# Editing a nanobody against an Ammoniphilus phosphatase-domain protein

The target is a tyrosine specific protein phosphatases domain-containing protein from Ammoniphilus.

Target sequence: MDRVKYNTLIPARIYIGSENDAQDMVDIAQCDVIIDLREEATRPSFSSENSRWIHIPLKDHITGQEALVREAIRTVTELYHQDKKIGIHCASGVCRTATIAIGVLIELKICKKMKEALEFVEMSRKQTALHPSLKKTLQNLYK

Starting nanobody, numbered sequentially along the chain: EVQLVESGGGVVQPGGSLRLSCVASRIDISNNLMAWYRQTPGNQRDWLATILTDGRTAYADSVKGRFTVSRDNAKNTVYLQMNSLRPEDTALYYCRDLLGDYWGQGTLVTVSS

Predicted complex (target, then binder):
Amino acid sequence: MDRVKYNTLIPARIYIGSENDAQDMVDIAQCDVIIDLREEATRPSFSSENSRWIHIPLKDHITGQEALVREAIRTVTELYHQDKKIGIHCASGVCRTATIAIGVLIELKICKKMKEALEFVEMSRKQTALHPSLKKTLQNLYK
Amino acid sequence: EVQLVESGGGVVQPGGSLRLSCVASRIDISNNLMAWYRQTPGNQRDWLATILTDGRTAYADSVKGRFTVSRDNAKNTVYLQMNSLRPEDTALYYCRDLLGDYWGQGTLVTVSS
Repeated sequence: MDRVKYNTLIPARIYIGSENDAQDMVDIAQCDVIIDLREEATRPSFSSENSRWIHIPLKDHITGQEALVREAIRTVTELYHQDKKIGIHCASGVCRTATIAIGVLIELKICKKMKEALEFVEMSRKQTALHPSLKKTLQNLYK
Repeated sequence: EVQLVESGGGVVQPGGSLRLSCVASRIDISNNLMAWYRQTPGNQRDWLATILTDGRTAYADSVKGRFTVSRDNAKNTVYLQMNSLRPEDTALYYCRDLLGDYWGQGTLVTVSS
């Protein structure tokens, strides 16, 4: 039995992983929606007739993406409030995914500040590696 | 119901240009990310371009430098300006709002026989 490589951010509601985890988030976690943060992608990394692919083309390791990051966080929180089960991934699931996960935890009031949210994401997915450029982007959004 | 209506497709020679339009109704595009896709027979739809609410844009590598997405919020319309068209750009072109599950009918672009 293969072990899943995605991680649980919010049990039964939000999962995080790499592009290689997208199919398992559909098949095993049964996500209704997959949020794909890869600017470099033009197609989903999963096949499903029932799961929605939402593409938010976030660049890795680049500053100045506050508007796109805000839109991504809003998208996830709106879907969460619609009772959707959500998978979030980028290529490796360690930077762009962590960036959005941090914002989502703050917006859902599960965490109050960035430090708490980052630690939460790191506990959920130990390979998390938030690059200074996207950390700066989050600091500009959440002070 | 939300509607997205694509238009402006047609037959054009290689190297030519076309401007596609996507007119939205019952959704305010000024508050939504909008995107363009295309589909060739037997393949999935491919993402081409996204325009943010603040007007910033992102493009797939295959169209960077040749295609430009823009919006006119007053007309509730998104545009795709396609320059330097190639035979491989022949496809059915769609626009979509990011949060909705709405696809228009598409508009067919054929780049020269």

All structures and binding changes here are computed predictions, not measurements.

## Round 1: Leu52Ala, Leu98Glu, Asp101Trp

Problem: The binder's Leu52 (CDR2) rests on target Ala67 and Leu68. In CDR3, Leu98 meets target Ile54 and Ile56, while Asp101 has no steady partner. Would this variant lose grip?

Solution: Yes, its predicted grip loosens sharply, and the starting design remains the current lead. No reliable pose emerges, so the cause is unclear.

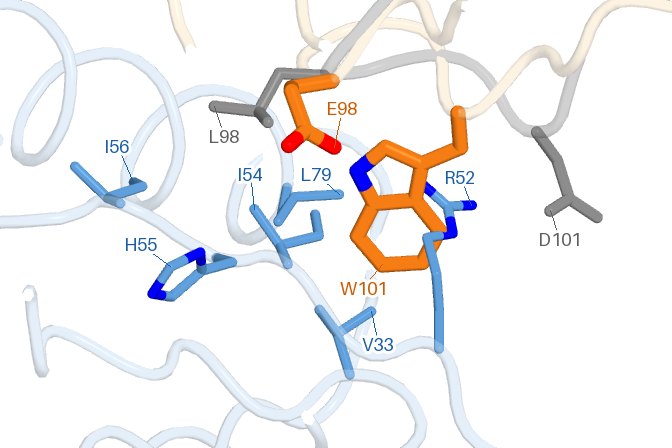
Asp101Trp and Leu98Glu overlaid on the earlier pose near target Arg52, Ile54 and Ile56, with old side chains gray, new ones orange and target residues blue. Throughout, dashed lines are the polar contacts of just the one model drawn; the discussion ignores those that don't recur across predictions.

## Round 2: Leu98Glu, Asp101Trp

Problem: These CDR3 edits again remove the leucine beside target Ile54 and Ile56, but keep binder Leu52. Do they favour or disfavour binding?

Solution: They strongly disfavour predicted binding, leaving the pose uncertain. The pair is harmful even without Leu52Ala.

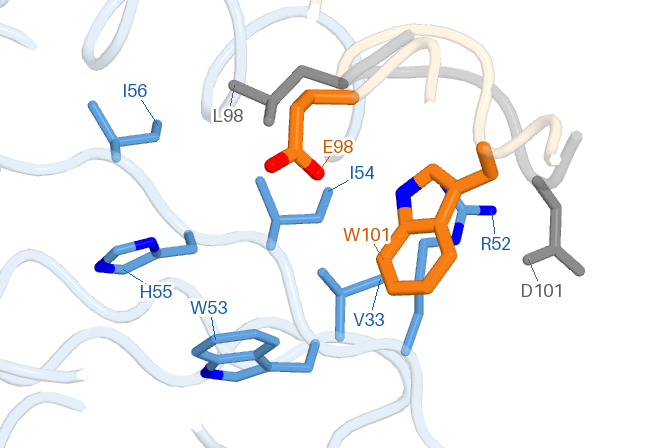
Asp101Trp and Leu98Glu overlaid on the earlier pose near target Arg52 to Ile56.

## Round 3: Arg56Val, Asp101Trp

Problem: CDR2's Arg56 hydrogen-bonds to the backbone of target Gly64, while binder Asp101 lacks a steady contact. Does this variant lose or gain affinity?

Solution: It loses much of its predicted affinity. With no dependable pose, neither edit can be singled out.

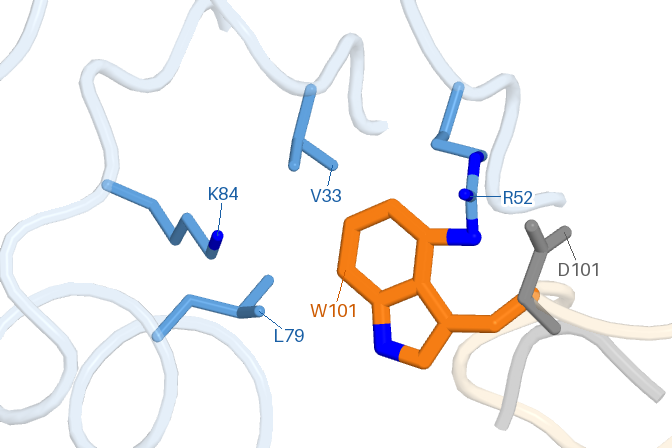
Asp101Trp near target Arg52, Leu79 and Lys84.

## Round 4: Leu98Glu, Gly100Asn, Asp101Trp

Problem: Of these CDR3 residues, only Leu98 steadily touches the target, at Ile54 and Ile56. Will the edits let the binder engage more strongly?

Solution: No, far less strongly in the prediction, with no settled pose. Adding Gly100Asn does not rescue the pair from round 2.

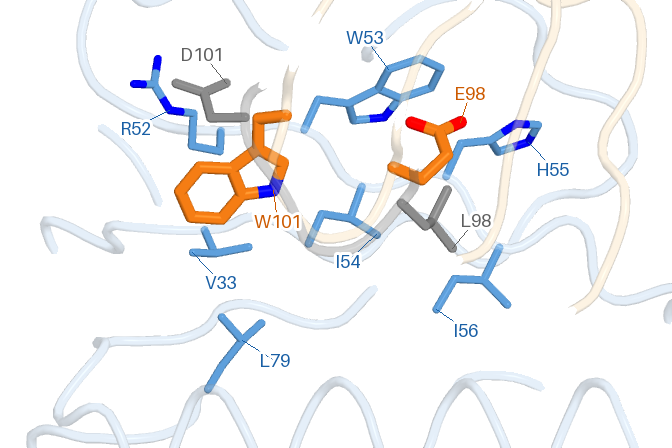
Asp101Trp and Leu98Glu near target Arg52 to Ile56.

## Round 5: Asp54Gly, Leu99Asn

Problem: CDR2's Asp54 grazes target Ala67, and the backbone of CDR3's Leu99 hydrogen-bonds to target Arg52. Would this variant lose grip?

Solution: Yes, its modelled grip loosens greatly, and its placement is uncertain. Losing leucine's nonpolar bulk or making CDR2 more flexible could contribute.

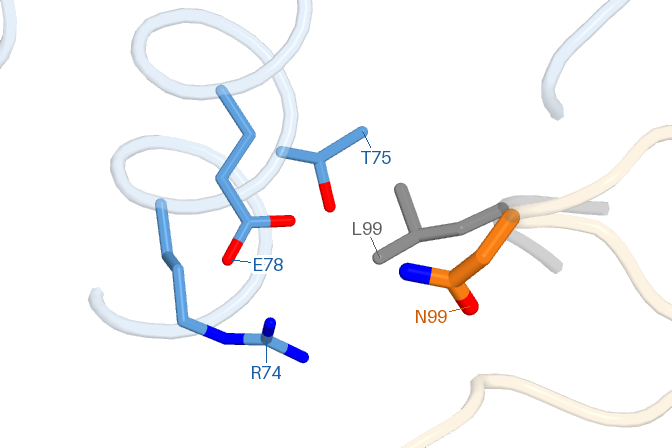
Leu99Asn near target Arg74, Thr75 and Glu78.

## Round 6: Leu52Tyr, Arg56Thr

Problem: In CDR2, Leu52 touches target Ala67 and Leu68, and Arg56 bonds to target Gly64. Comment on whether these edits favour binding.

Solution: They heavily disfavour predicted binding. The new contacts are unresolved, but tyrosine's ring may be too bulky beside the target helix.

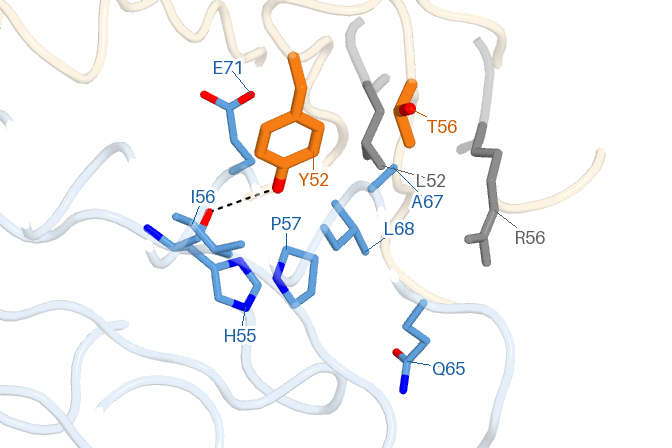
Leu52Tyr and Arg56Thr near target Ala67, Leu68 and Glu71.

## Round 7: Asn31Leu, Leu33Phe, Leu52Ala

Problem: In CDR1, Asn31 brushes target Arg74 and Leu33 leans on target Glu71. Binder Leu52 covers target Ala67 and Leu68. Is affinity lost or gained?

Solution: Predicted affinity falls steeply, and no clear pose forms. Resizing several side chains facing one helix may spoil the fit.

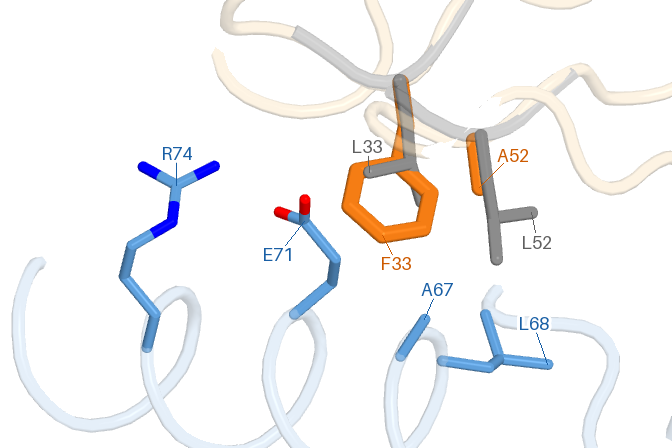
Leu33Phe and Leu52Ala overlaid on the earlier pose near target Leu68 and Glu71.

## Round 8: Asp54Leu, Ala58Phe

Problem: In CDR2, Asp54 skims target Ala67 and Ala58 sits against target Pro57. Will these edits strengthen engagement?

Solution: No, predicted engagement is much weaker. Phenylalanine may crowd the proline where a methyl group fits, though no reliable pose confirms this.

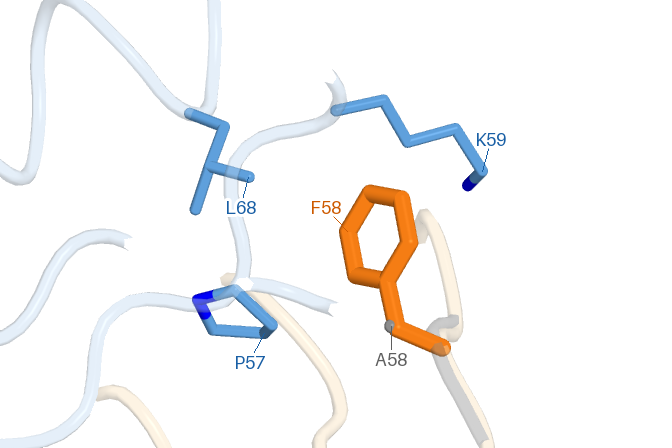
Ala58Phe overlaid on the earlier pose near target Pro57 and Lys59.

## Round 9: Leu33Arg, Leu52Tyr, Arg96Asn

Problem: The binder's Leu33 and Leu52 line the target helix at Ala67, Leu68 and Glu71. CDR3's Arg96 lightly touches target Arg52 and Trp53. Would this variant lose grip?

Solution: Yes, its computed grip loosens severely, leaving no trustworthy pose. Replacing both leucines with larger, more polar residues may disrupt packing.

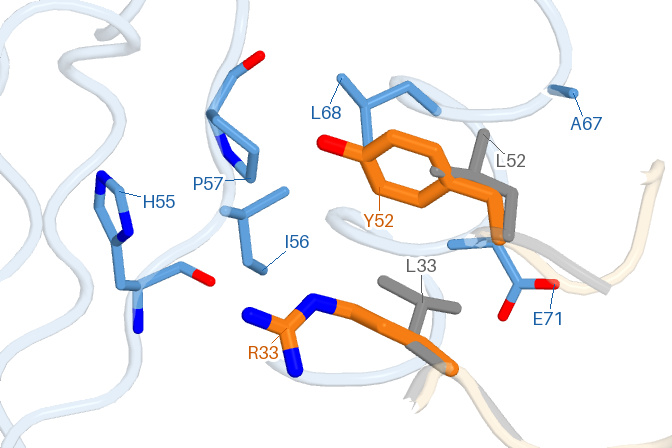
Leu33Arg and Leu52Tyr overlaid on the earlier pose near target Leu68 and Glu71.

## Round 10: Tyr59His

Problem: CDR2's Tyr59 only just reaches target Glu39. Does histidine favour or disfavour binding?

Solution: It does neither appreciably in the prediction, so the current lead stays. Histidine keeps the same glancing contact, suggesting that either ring serves at this peripheral position.

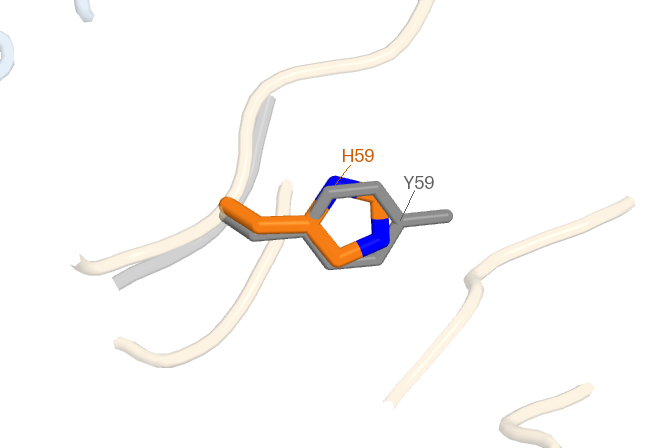
Tyr59His, with no target residue close enough to draw.

## Round 11: Leu99Gly

Problem: Binder Leu99 bonds through its backbone to target Arg52. Does glycine lose or gain affinity relative to the current lead?

Solution: It loses a great deal of predicted affinity, with no dependable pose. Glycine retains the backbone bonding groups, so leucine's side chain probably supplies packing or steadies CDR3.

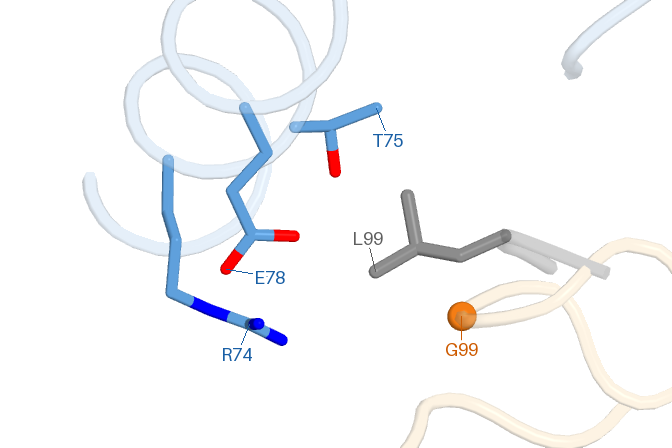
Leu99Gly overlaid on the earlier pose near target Arg74, Thr75 and Glu78.

## Round 12: Leu52Ala, Leu99Ile

Problem: Binder Leu52 contacts target Ala67 and Leu68, and binder Leu99 bonds to target Arg52. Will this variant engage more strongly?

Solution: No, it is predicted to engage far less strongly, without a settled pose. Alanine's shorter reach or isoleucine's branching near the backbone could be responsible.

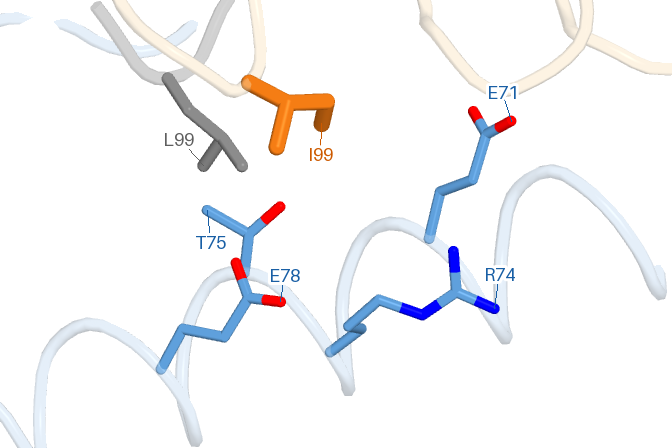
Leu99Ile near target Arg74, Thr75 and Glu78.

## Round 13: Arg96Lys, Leu98Glu

Problem: In CDR3, Arg96 grazes target Arg52 and Trp53, while Leu98 lies against target Ile54 and Ile56. Would this variant lose grip?

Solution: No, its predicted grip tightens, and it becomes the current lead. Lys96 hydrogen-bonds to the target backbone at Trp53, and Glu98 does so at His55. Binder Thr53 also gains packing against target Glu71.

An exposed strand offers carbonyls to lysine and amide hydrogens to glutamate, which may explain the gain. Leu98Glu's earlier losses all include Asp101Trp and lack Lys96, so its value may depend on its neighbours.

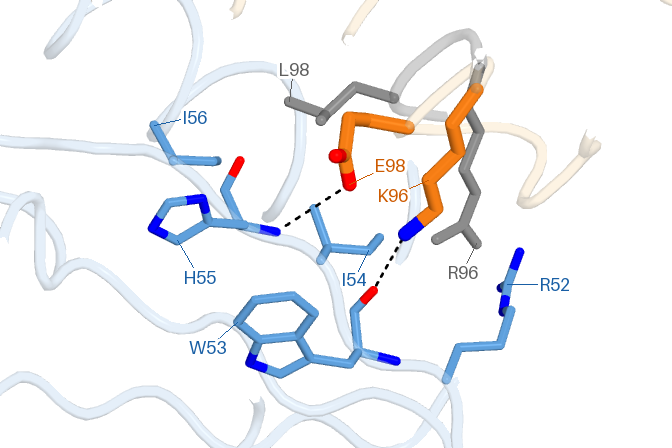
Arg96Lys and Leu98Glu near target Trp53, Ile54 and His55.

## Round 14: Ala58Asp, Tyr59Leu, Lys96Ser

Problem: The binder's Ala58 touches target Pro57, its Tyr59 brushes target Glu39, and its Lys96 bonds to target Trp53. Comment on whether these edits favour binding.

Solution: They strongly disfavour modelled binding and are dropped. The pose is uncertain, but serine may fall short of the strand, and aspartate may suit the nonpolar proline poorly.

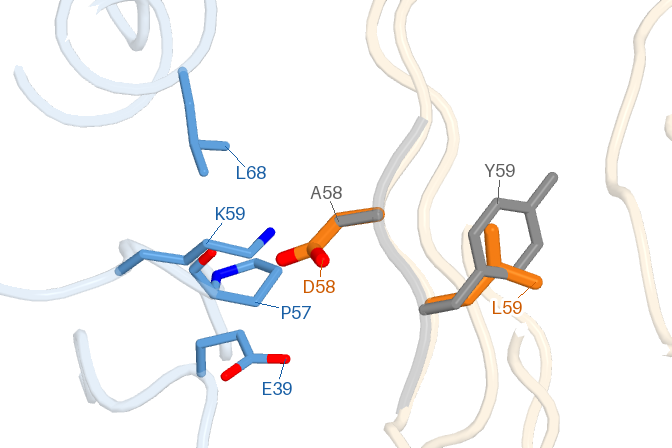
Ala58Asp and Tyr59Leu overlaid on the earlier pose near target Glu39 and Pro57.

## Round 15: Leu33Met, Gly100Asn, Asp101Trp

Problem: In the current lead, Leu33 skims target His55 and Ile56. Binder Gly100 grazes target Arg52, against which Asp101 now rests. Does this variant lose or gain affinity?

Solution: It gains predicted affinity and becomes the current lead. Met33 settles against target Ile56, and Trp101 against target Arg52 and Trp53. Asn100 only grazes that arginine, and binder Thr53 loses its packing against target Glu71.

Flexible methionine and broad tryptophan plausibly cover the strand better, though neither is tested alone. Round 4's edits are now all present, suggesting that they need Lys96, Met33 or both.

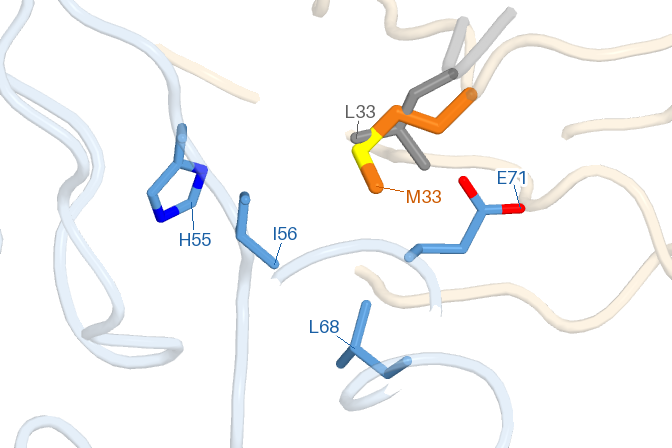
Leu33Met near target His55, Ile56 and Glu71.

## Round 16: Asn32Asp, Lys96Leu, Glu98Trp

Problem: CDR1's Asn32 brushes target Arg74. Binder Lys96 and Glu98 bond to the target strand, with Glu98 also lying against its Ile54 and His55. Will these edits strengthen engagement?

Solution: No, computed engagement is far weaker, with no reliable pose, and the current lead stays. Leucine and tryptophan probably cannot replace the hydrogen bonds to the strand.

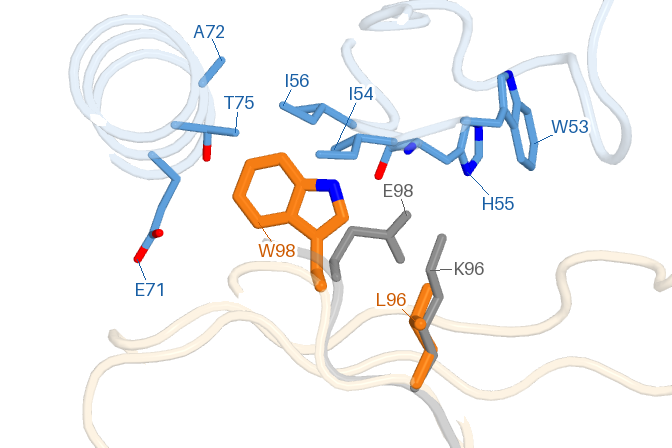
Glu98Trp and Lys96Leu overlaid on the earlier pose near target Trp53 and His55.

## Round 17: Arg56Val

Problem: CDR2's Arg56 hydrogen-bonds to the backbone of target Gly64. Would the valine variant lose grip?

Solution: No, its predicted grip tightens, making it the current lead. Val56 trades that bond for packing against target Ala67, and binder Leu52 gains contact with target Glu71. A compact nonpolar residue may seat CDR2 better on the helix. The loss in round 3 therefore probably reflects Asp101Trp or the earlier background.

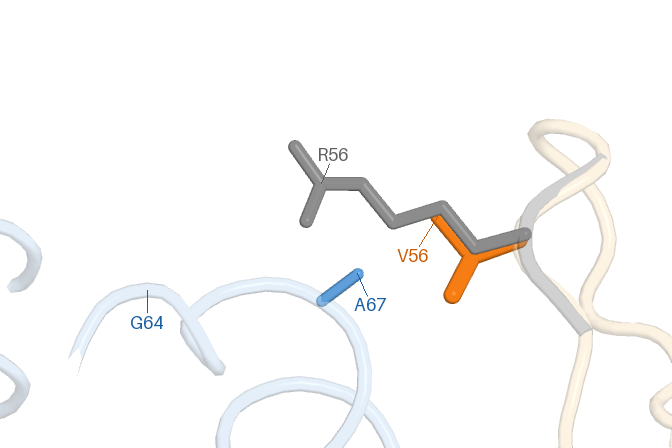
Arg56Val near target Gly64 and Ala67.

## What this target wants from a binder

The best design carries Leu33Met, Arg56Val, Arg96Lys, Leu98Glu, Gly100Asn and Asp101Trp. It is predicted to bind far better than the start, with a confidently modelled interface.

Final sequence: EVQLVESGGGVVQPGGSLRLSCVASRIDISNNMMAWYRQTPGNQRDWLATILTDGVTAYADSVKGRFTVSRDNAKNTVYLQMNSLRPEDTALYYCKDELNWYWGQGTLVTVSS

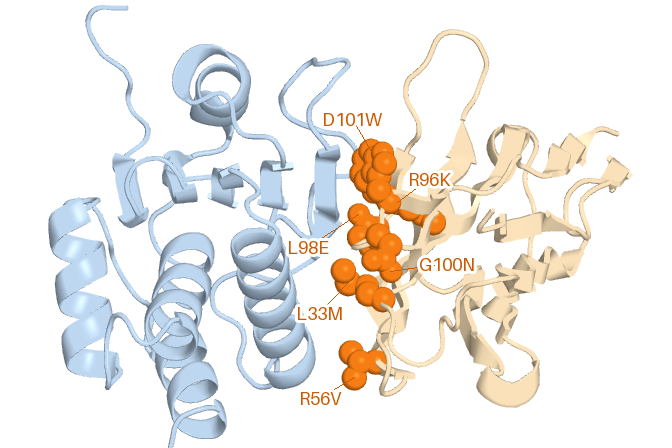
The final complex, with the target pale blue, the binder pale orange and the changed side chains as orange spheres.

Along the target strand from Arg52 to Ile56, the predictions favour side chains that hydrogen-bond to the backbone, the binder's Lys96 and Glu98, together with nonpolar cover from its Met33 and Trp101. On the target helix they favour aliphatic residues: binder Leu52 and Val56 around target Ala67, and binder Leu99 against target Thr75 and Leu79.

The unedited framework also carries the modelled interface. Its Tyr37 meets target Trp53, its Trp47 contacts target Thr42, His55 and Pro57, and its Asp46 and Lys64 form salt bridges with target Arg43 and Glu39, respectively.

The predictions argue against removing the binder's Leu99 side chain. Less certainly, because these edits come in groups, they disfavour alanine or tyrosine at binder position 52, bulk or charge at 58, and giving up the bonding pair at 96 and 98. They favour Trp101 only in designs that also carry Lys96 and Met33, so an edit is best judged alongside its neighbours.